# Nanobody substitutions against a DUF4362 protein

A phenylalanine on a loop of the target stood out at this site, touched by side chains from all three binding loops (CDRs) of the starting nanobody. The target was a DUF4362 domain-containing protein from Planomicrobium sp. CPCC 101079. Every structure and outcome here was computed, and none was measured.

Target sequence: MLDRHGELTNEERFTAFLKNVTLEKKDRINIISFTTEGDPIGNELIFDGSMIKLVVDSTKDQFGSGKVTEIMCKTIKEAESAEQIDYVLEGCNEGDGDIIVLAKWK

Starting nanobody: QVQLQESGGGLVQAGSSLRLACAATGSKYRIFIMGWYRQAPGKQRGMVAIINDGGNTKYADSVKGRFTISRDNAKNTVYLQMNSLKPEDTATYYCHADWRQYFSADASGYGYWGQGTQVTVSS

The predicted pose of the binder on its target:
């Protein structure tokens, strides 16, 4: 699935992932986001049937840390505003606050 | 609600230094990128410097070597040390905090903005 600044390609794959999380069915999805300079950022969500692992690969982003990071979270939820829908990881085991993994234009 | 409180602006002579600070409070979401943007009258707002939560930085070409961005993650506070100021640096400086894990030059619909602090550099 590709995310170009809130414009999504193959959004059906993400919808299927969310459904599988609701059904407690193992799944994984890779979300490729792009920096303004065109560098790809990999965001992998791995649902093991209970928890969601977020794997962020910024190794190809000239701005990024050059590292792969992993965070374990309990669930993913939709948060809607006037102009966009945010998909938010909640119950994460590191850092302060919930994590927005994808934002979609309405 | 997220609030960004900017400080450290002012009127200085060319060649002087200033240090801007911006603290973010009340965020429900993790803030991965913080930065400074500036807007002079009649111009579009442009990126000056950004820093991620791992300490990686990016600068506009016009400020490289003169400005240094730094961040205190525990306080969600970003700083801009501005050395060798020029009249061309005169602008309103805006703090920005972004929940995205990557930089995008089109920040208008994402993250949180401060109210701005004026920096004026006289010749």
């Amino acid at each position: 699935m590709l995310d170009r600044h809130g414009e999504l390609t193959n959004e059906e794959r993400f919808t299927a992932f969310l459904k599988n999380v609701t059904l407690e069915k193992k799944d994984r999805i890779n979300i490729i986001s792009f920096t303004t300079e065109g560098d790809p950022i990999g965001n992998e969500l791995i649902f093991d049937g209970s928890m969601i692992k977020l794997v962020v690969d910024s190794t190809k982003d000239q701005f990024g840390s050059g590292k792969v990071t992993e965070i374990m979270c309990k669930t993913i939820k939709e948060a809607e505003s006037a102009e966009q829908i945010d998909y938010v990881l909640e119950g994460c085991n590191e850092g302060d606050g919930d994590i927005i993994v994808l934002a979609k234009w309405k | 609600q997220v609030q960004l409180q900017e400080s450290g602006g002012g009127l200085v002579q060319a060649g002087s230094s200033l240090r801007l600070a911006c603290a973010a409070t009340g965020s429900k979401y993790r803030i991965f990128i913080m930065g400074w943007y500036r807007q002079a009258p009649g111009k579009q707002r442009g990126m000056v410097a950004i820093i991620n939560d791992g300490g990686n930085t990016k600068y506009a070409d016009s400020v490289k070597g003169r400005f240094t961005i730094s961040r205190d993650n525990a306080k969600n506070t970003v700083y801009l040390q501005m050395n060798s100021l020029k009249p061309e640096d005169t602008a309103t400086y805006y703090c920005h905090a972004d929940w995205r894990q990557y930089f995008s030059a089109d920040a208008s619909g994402y993250g949180y903005w401060g109210q701005g602090t004026q920096v004026t550099v006289s010749s």

That phenylalanine was target F63. Elsewhere, the binder's CDR1 lay along target residues E94 to I100, and CDR3 reached target S33, T35 and I41. A script made each mutant from the best design so far, the incumbent.

1. The first mutant combined R to F at position 30 with I to G at position 51. In CDR1, R30 had hydrogen-bonded to the backbone of target E94 and D98 and rested against D96 and I99; I51, in CDR2, only grazed target F63. The mutant was far inferior by the score. It had no reliable docked position, perhaps through losing arginine's hydrogen bonds, although glycine might also have loosened CDR2.

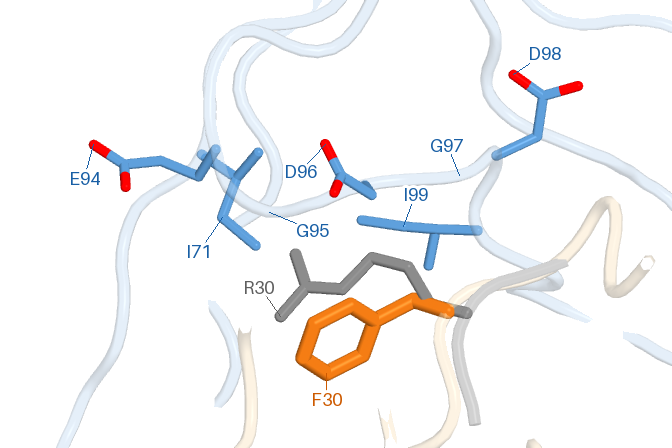
R to F at position 30 is shown near target E94, D98 and I99, with the old side chain gray, the new one orange and target residues blue. Each close-up shows one of several predicted models, with close polar atoms joined by dashes; the description keeps to bonds found in a majority of the models.

2. Next came N to T at position 52, in CDR2, and G to Y at position 109, in CDR3. N52 had leaned on target F63, while G109 had no lasting contact. This mutant was expected to be a weaker binder. Its placement was uncertain, leaving no contacts to implicate either substitution.

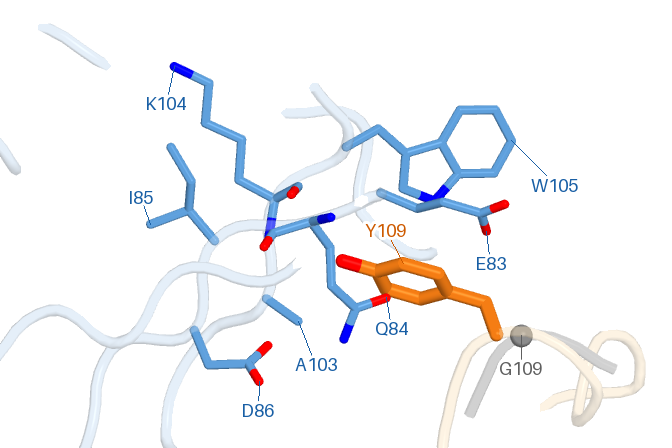
G to Y at position 109 is overlaid on the incumbent's pose, near target Q84, A103 and W105.

3. R to I at position 30 changed only the arginine that bonded to the backbone of target E94. The modelled interface deteriorated sharply, and no convincing complex emerged. Isoleucine's side chain cannot donate hydrogen bonds, which suggested that this target loop needed more than nonpolar contact.

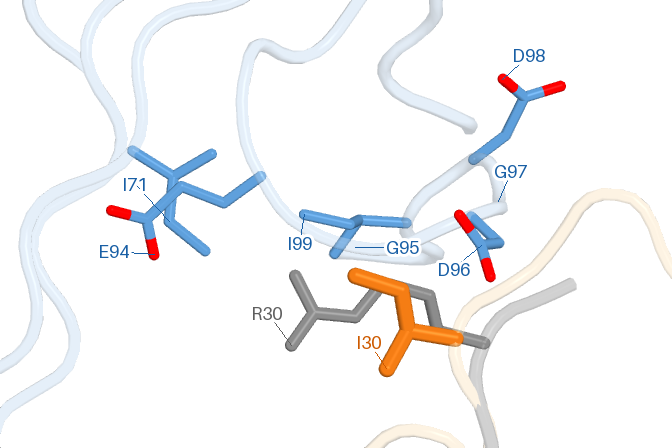
R to I at position 30 appears beside target E94, D96 and I99.

4. F to L at position 32 replaced a CDR1 ring that lay against target I99. A much weaker binder was predicted, with no dependable pose. Since leucine is also hydrophobic, the ring's size or flat shape probably mattered.

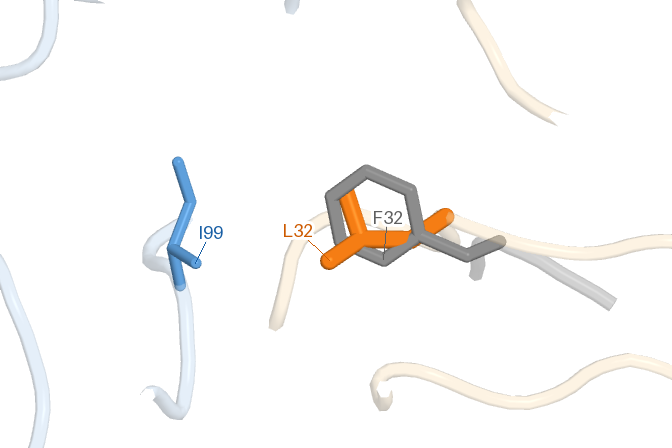
F to L at position 32 is drawn with target I99.

5. Y to D at position 29, in CDR1, accompanied F to Y at position 103, in CDR3. Y29 had covered target V88, D98 and I100, and F103 had met target F63. By the score, the pair was greatly inferior. The binder could not be placed with confidence. A carboxylate plausibly suited that partly greasy, partly acidic patch poorly, but its effect was not isolated.

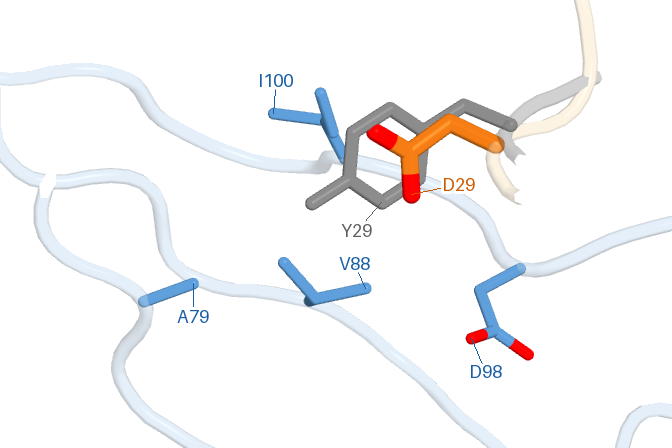
Y to D at position 29 is shown with target V88, D98 and I100.

6. N to D at position 52 came with Y to W at position 102, in CDR3. N52 had touched target F63, and Y102 had lain across target S33, T35 and I41. The modelled interface improved greatly, and both substitutions entered the incumbent. D52 formed a salt bridge with target K67, while W102 sat on target S33 and I41. Binder R30 and K58 gained hydrogen bonds to the backbone of target N93 and F63, respectively, and binder I33 left F63. Charge pairing, the broader ring or both could have explained the gain.

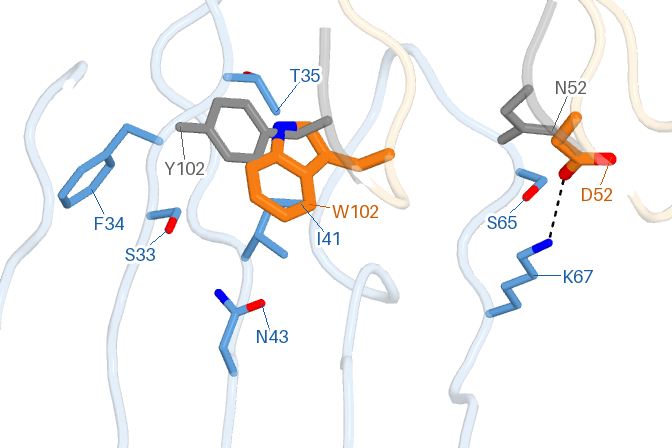
Y to W at position 102 and N to D at position 52 appear with target S33, I41 and K67.

7. Within CDR3, D to N at position 106 was paired with Y to F at position 110. D106 had rested on target T36, and Y110 had brushed target H5, G6 and W105. The result was expected to be a far weaker binder. Yet N106 added a backbone hydrogen bond to T36, and F110 settled against target H5, Q84, A103 and W105. These contacts did not explain the loss.

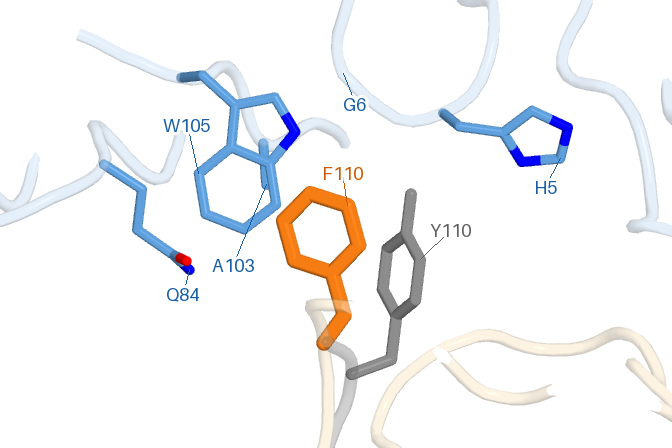
Y to F at position 110 is drawn among target H5, Q84, A103 and W105.

8. D to N at position 106 then came alone, altering the neighbor of target T36. It was far inferior by the score, although N106 kept that contact and added hydrogen bonds. This substitution was thus sufficient for a large loss, possibly because the negative charge mattered in a way the contacts did not reveal.

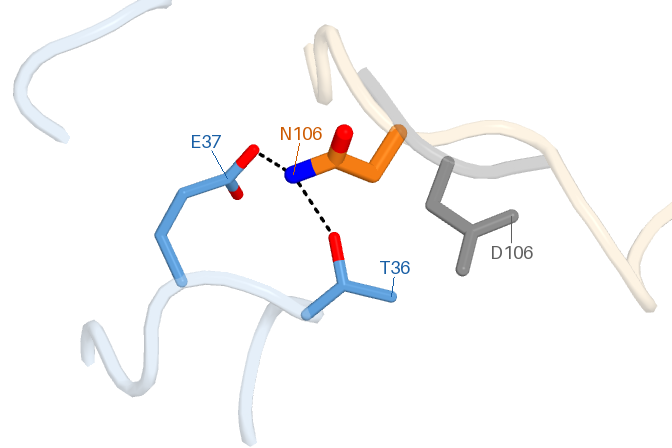
D to N at position 106 is shown beside target T36 and E37.

9. Y to W at position 29 joined F to I at position 103. Y29 had contacted target V88, D98 and I100, and F103 had contacted target F63 and G64. The modelled interface deteriorated severely, leaving no trustworthy pose. Extra bulk in CDR1 or the missing ring beside F63 might have been responsible.

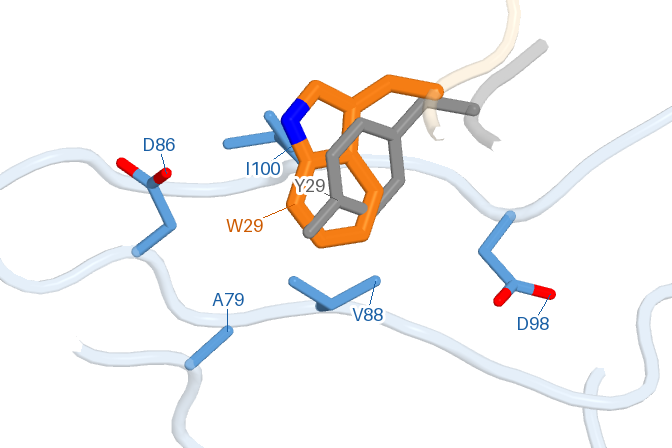
Y to W at position 29 appears near target V88, D98 and I100.

10. Q to P at position 101 removed a CDR3 glutamine that touched target V56 and hydrogen-bonded to T69. The prediction was a much weaker binder. Proline met target L54, V56 and I99, but the T69 bond vanished. Binder I50 and F103 also left target F63, and binder K28 lost its backbone bond to target D98. Proline's rigid backbone may have shifted the wider fit.

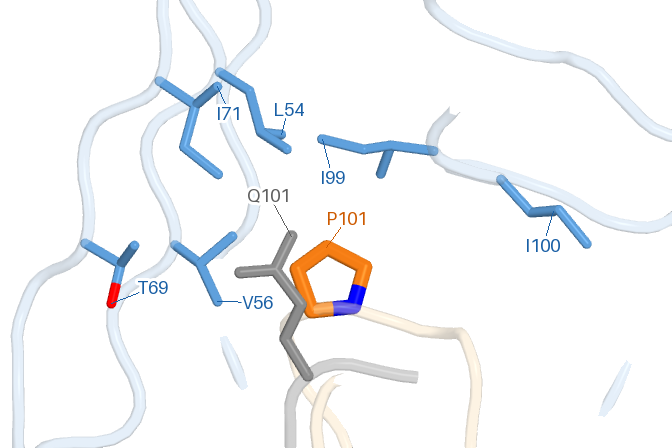
Q to P at position 101 is drawn with target L54, V56, T69 and I99.

11. K to N at position 28, in CDR1, was combined with W to Y at position 102. K28 had shared a backbone hydrogen bond with target D98, and W102 had covered target S33 and I41. The score placed this mutant far below the incumbent. N28 kept the bond, and Y102 touched target S33, T35 and I41. The result hinted that tryptophan mattered, though losing lysine's charge near an acidic loop could also have hurt.

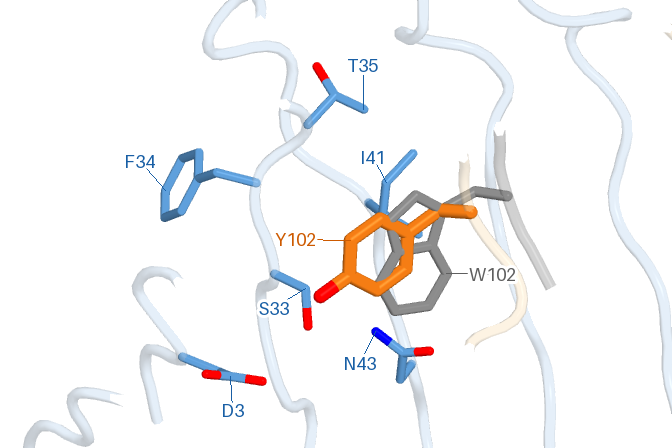
W to Y at position 102 is shown against target S33, T35 and I41.

12. W to F at position 102 came with G to E at position 109. W102 had rested on target S33 and I41, while G109 had skimmed target W105. The modelled interface deteriorated markedly. F102 retained only I41, and E109 found no stable partner. Reduced ring coverage and an unpaired charge were both plausible causes.

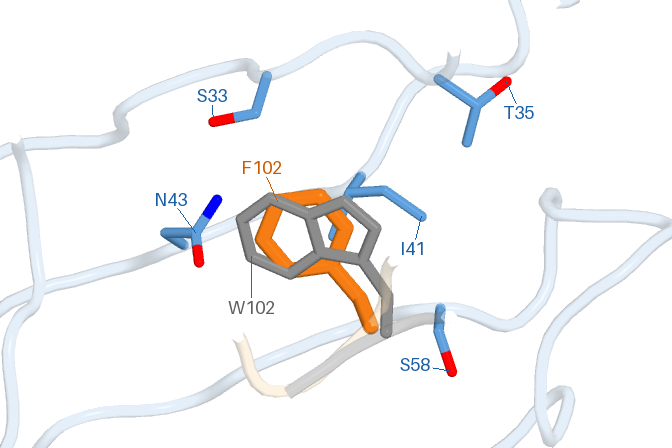
W to F at position 102 appears with target S33, T35 and I41.

13. Y to E at position 29 exchanged the ring lying over target V88, D98 and I100 for an acid. This mutant was inferior by the score. E29 held only I100, although binder R30 gained contacts nearby. Lost nonpolar packing, and perhaps repulsion from D98, offered a likely explanation.

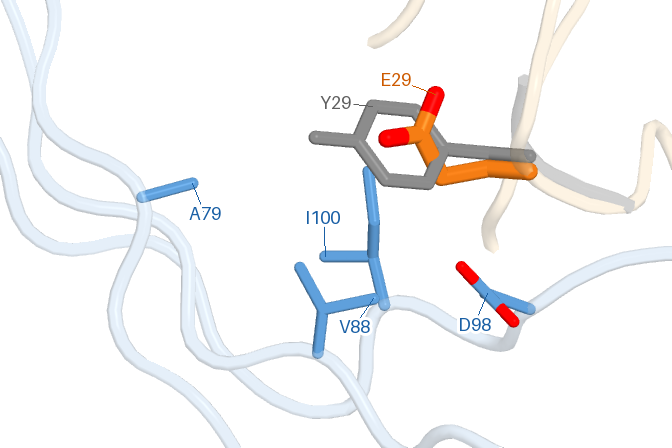
Y to E at position 29 is drawn near target V88, D98 and I100.

14. I to P at position 50 changed a CDR2 residue that pressed against target F63. The mutant was expected to be a stronger binder and became the incumbent. Proline itself made no persistent target contact. Binder R30 gained a hydrogen bond to the backbone of target G97, and binder A105 and D106 gained backbone hydrogen bonds to target E37 and T36, while binder K28 lost its bond to target D98. The benefit was probably indirect, through a reseating of the loops.

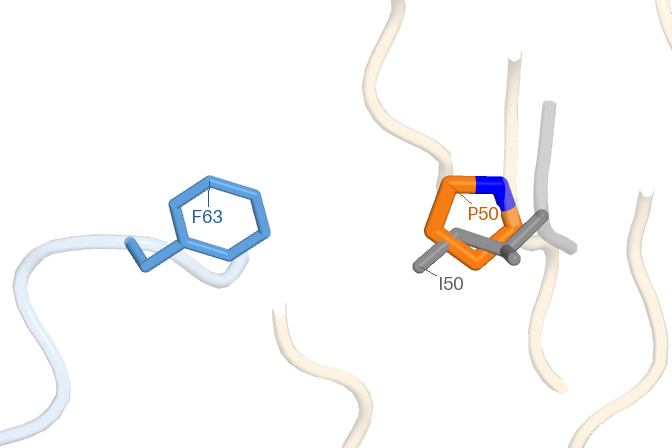
I to P at position 50 is shown beside target F63.

15. Y to W at position 29, now alone, enlarged the ring on target V88, D98 and I100. The modelled interface deteriorated. Tryptophan kept the same partners, but neighboring binder R30 lost its bond to the backbone of target G97, suggesting that the bulk disturbed the adjacent fit.

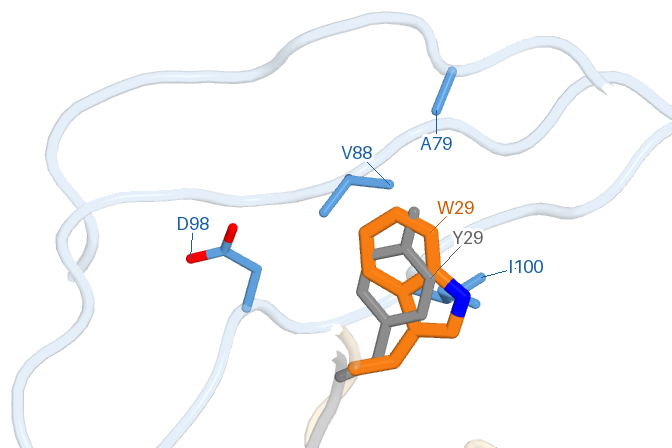
Y to W at position 29 appears among target A79, V88, D98 and I100.

16. R to N at position 30 shortened a residue that hydrogen-bonded to the backbone of target E94, D96, G97 and D98 and touched G95 and I99. A far weaker binder was expected, and no pose was credible. Polarity alone apparently could not replace arginine's reach and positive charge.

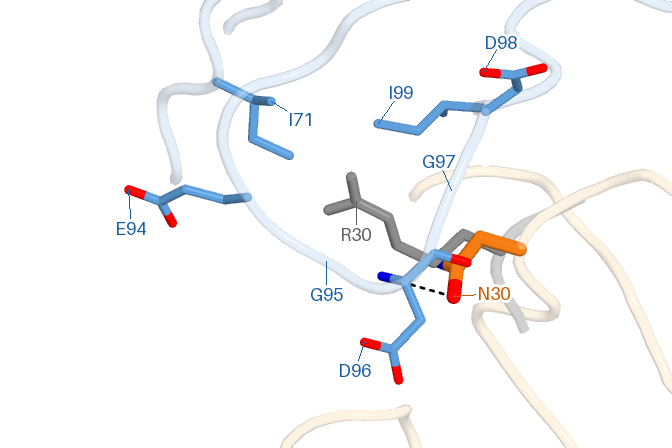
R to N at position 30 is drawn with target E94 through I99.

The best design was mutant 14, far superior to the start by the score. It carried N to D at position 52, Y to W at position 102 and I to P at position 50.

Final sequence: QVQLQESGGGLVQAGSSLRLACAATGSKYRIFIMGWYRQAPGKQRGMVAPIDDGGNTKYADSVKGRFTISRDNAKNTVYLQMNSLKPEDTATYYCHADWRQWFSADASGYGYWGQGTQVTVSS

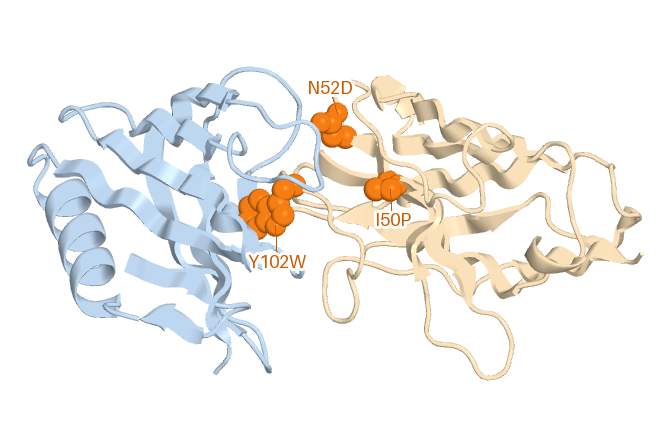
The whole final complex is shown with the target pale blue, the binder pale orange and side chains that differ from the start as orange spheres.

In CDR1, the predictions favored arginine at position 30, bonding to the backbone of the target's acidic loop. They favored aromatic rings on either side: tyrosine at 29 over target V88 and I100, and phenylalanine at 32 against target I71 and I99.

In CDR2 and CDR3, they favored aspartate at 52 beside target K67 together with tryptophan at 102 over target S33 and I41, though the two contributions were never separated. They also preferred proline at 50, glutamine at 101 reaching target T69, and aspartate at 106 beside target T36. Binder M47, K58, F103 and A105 surrounded target F63, but none was tested alone.

The predictions argued against nonpolar or short side chains at 30, acids or a larger ring at 29, leucine at 32, proline at 101 and asparagine at 106, even where the replacement added contacts.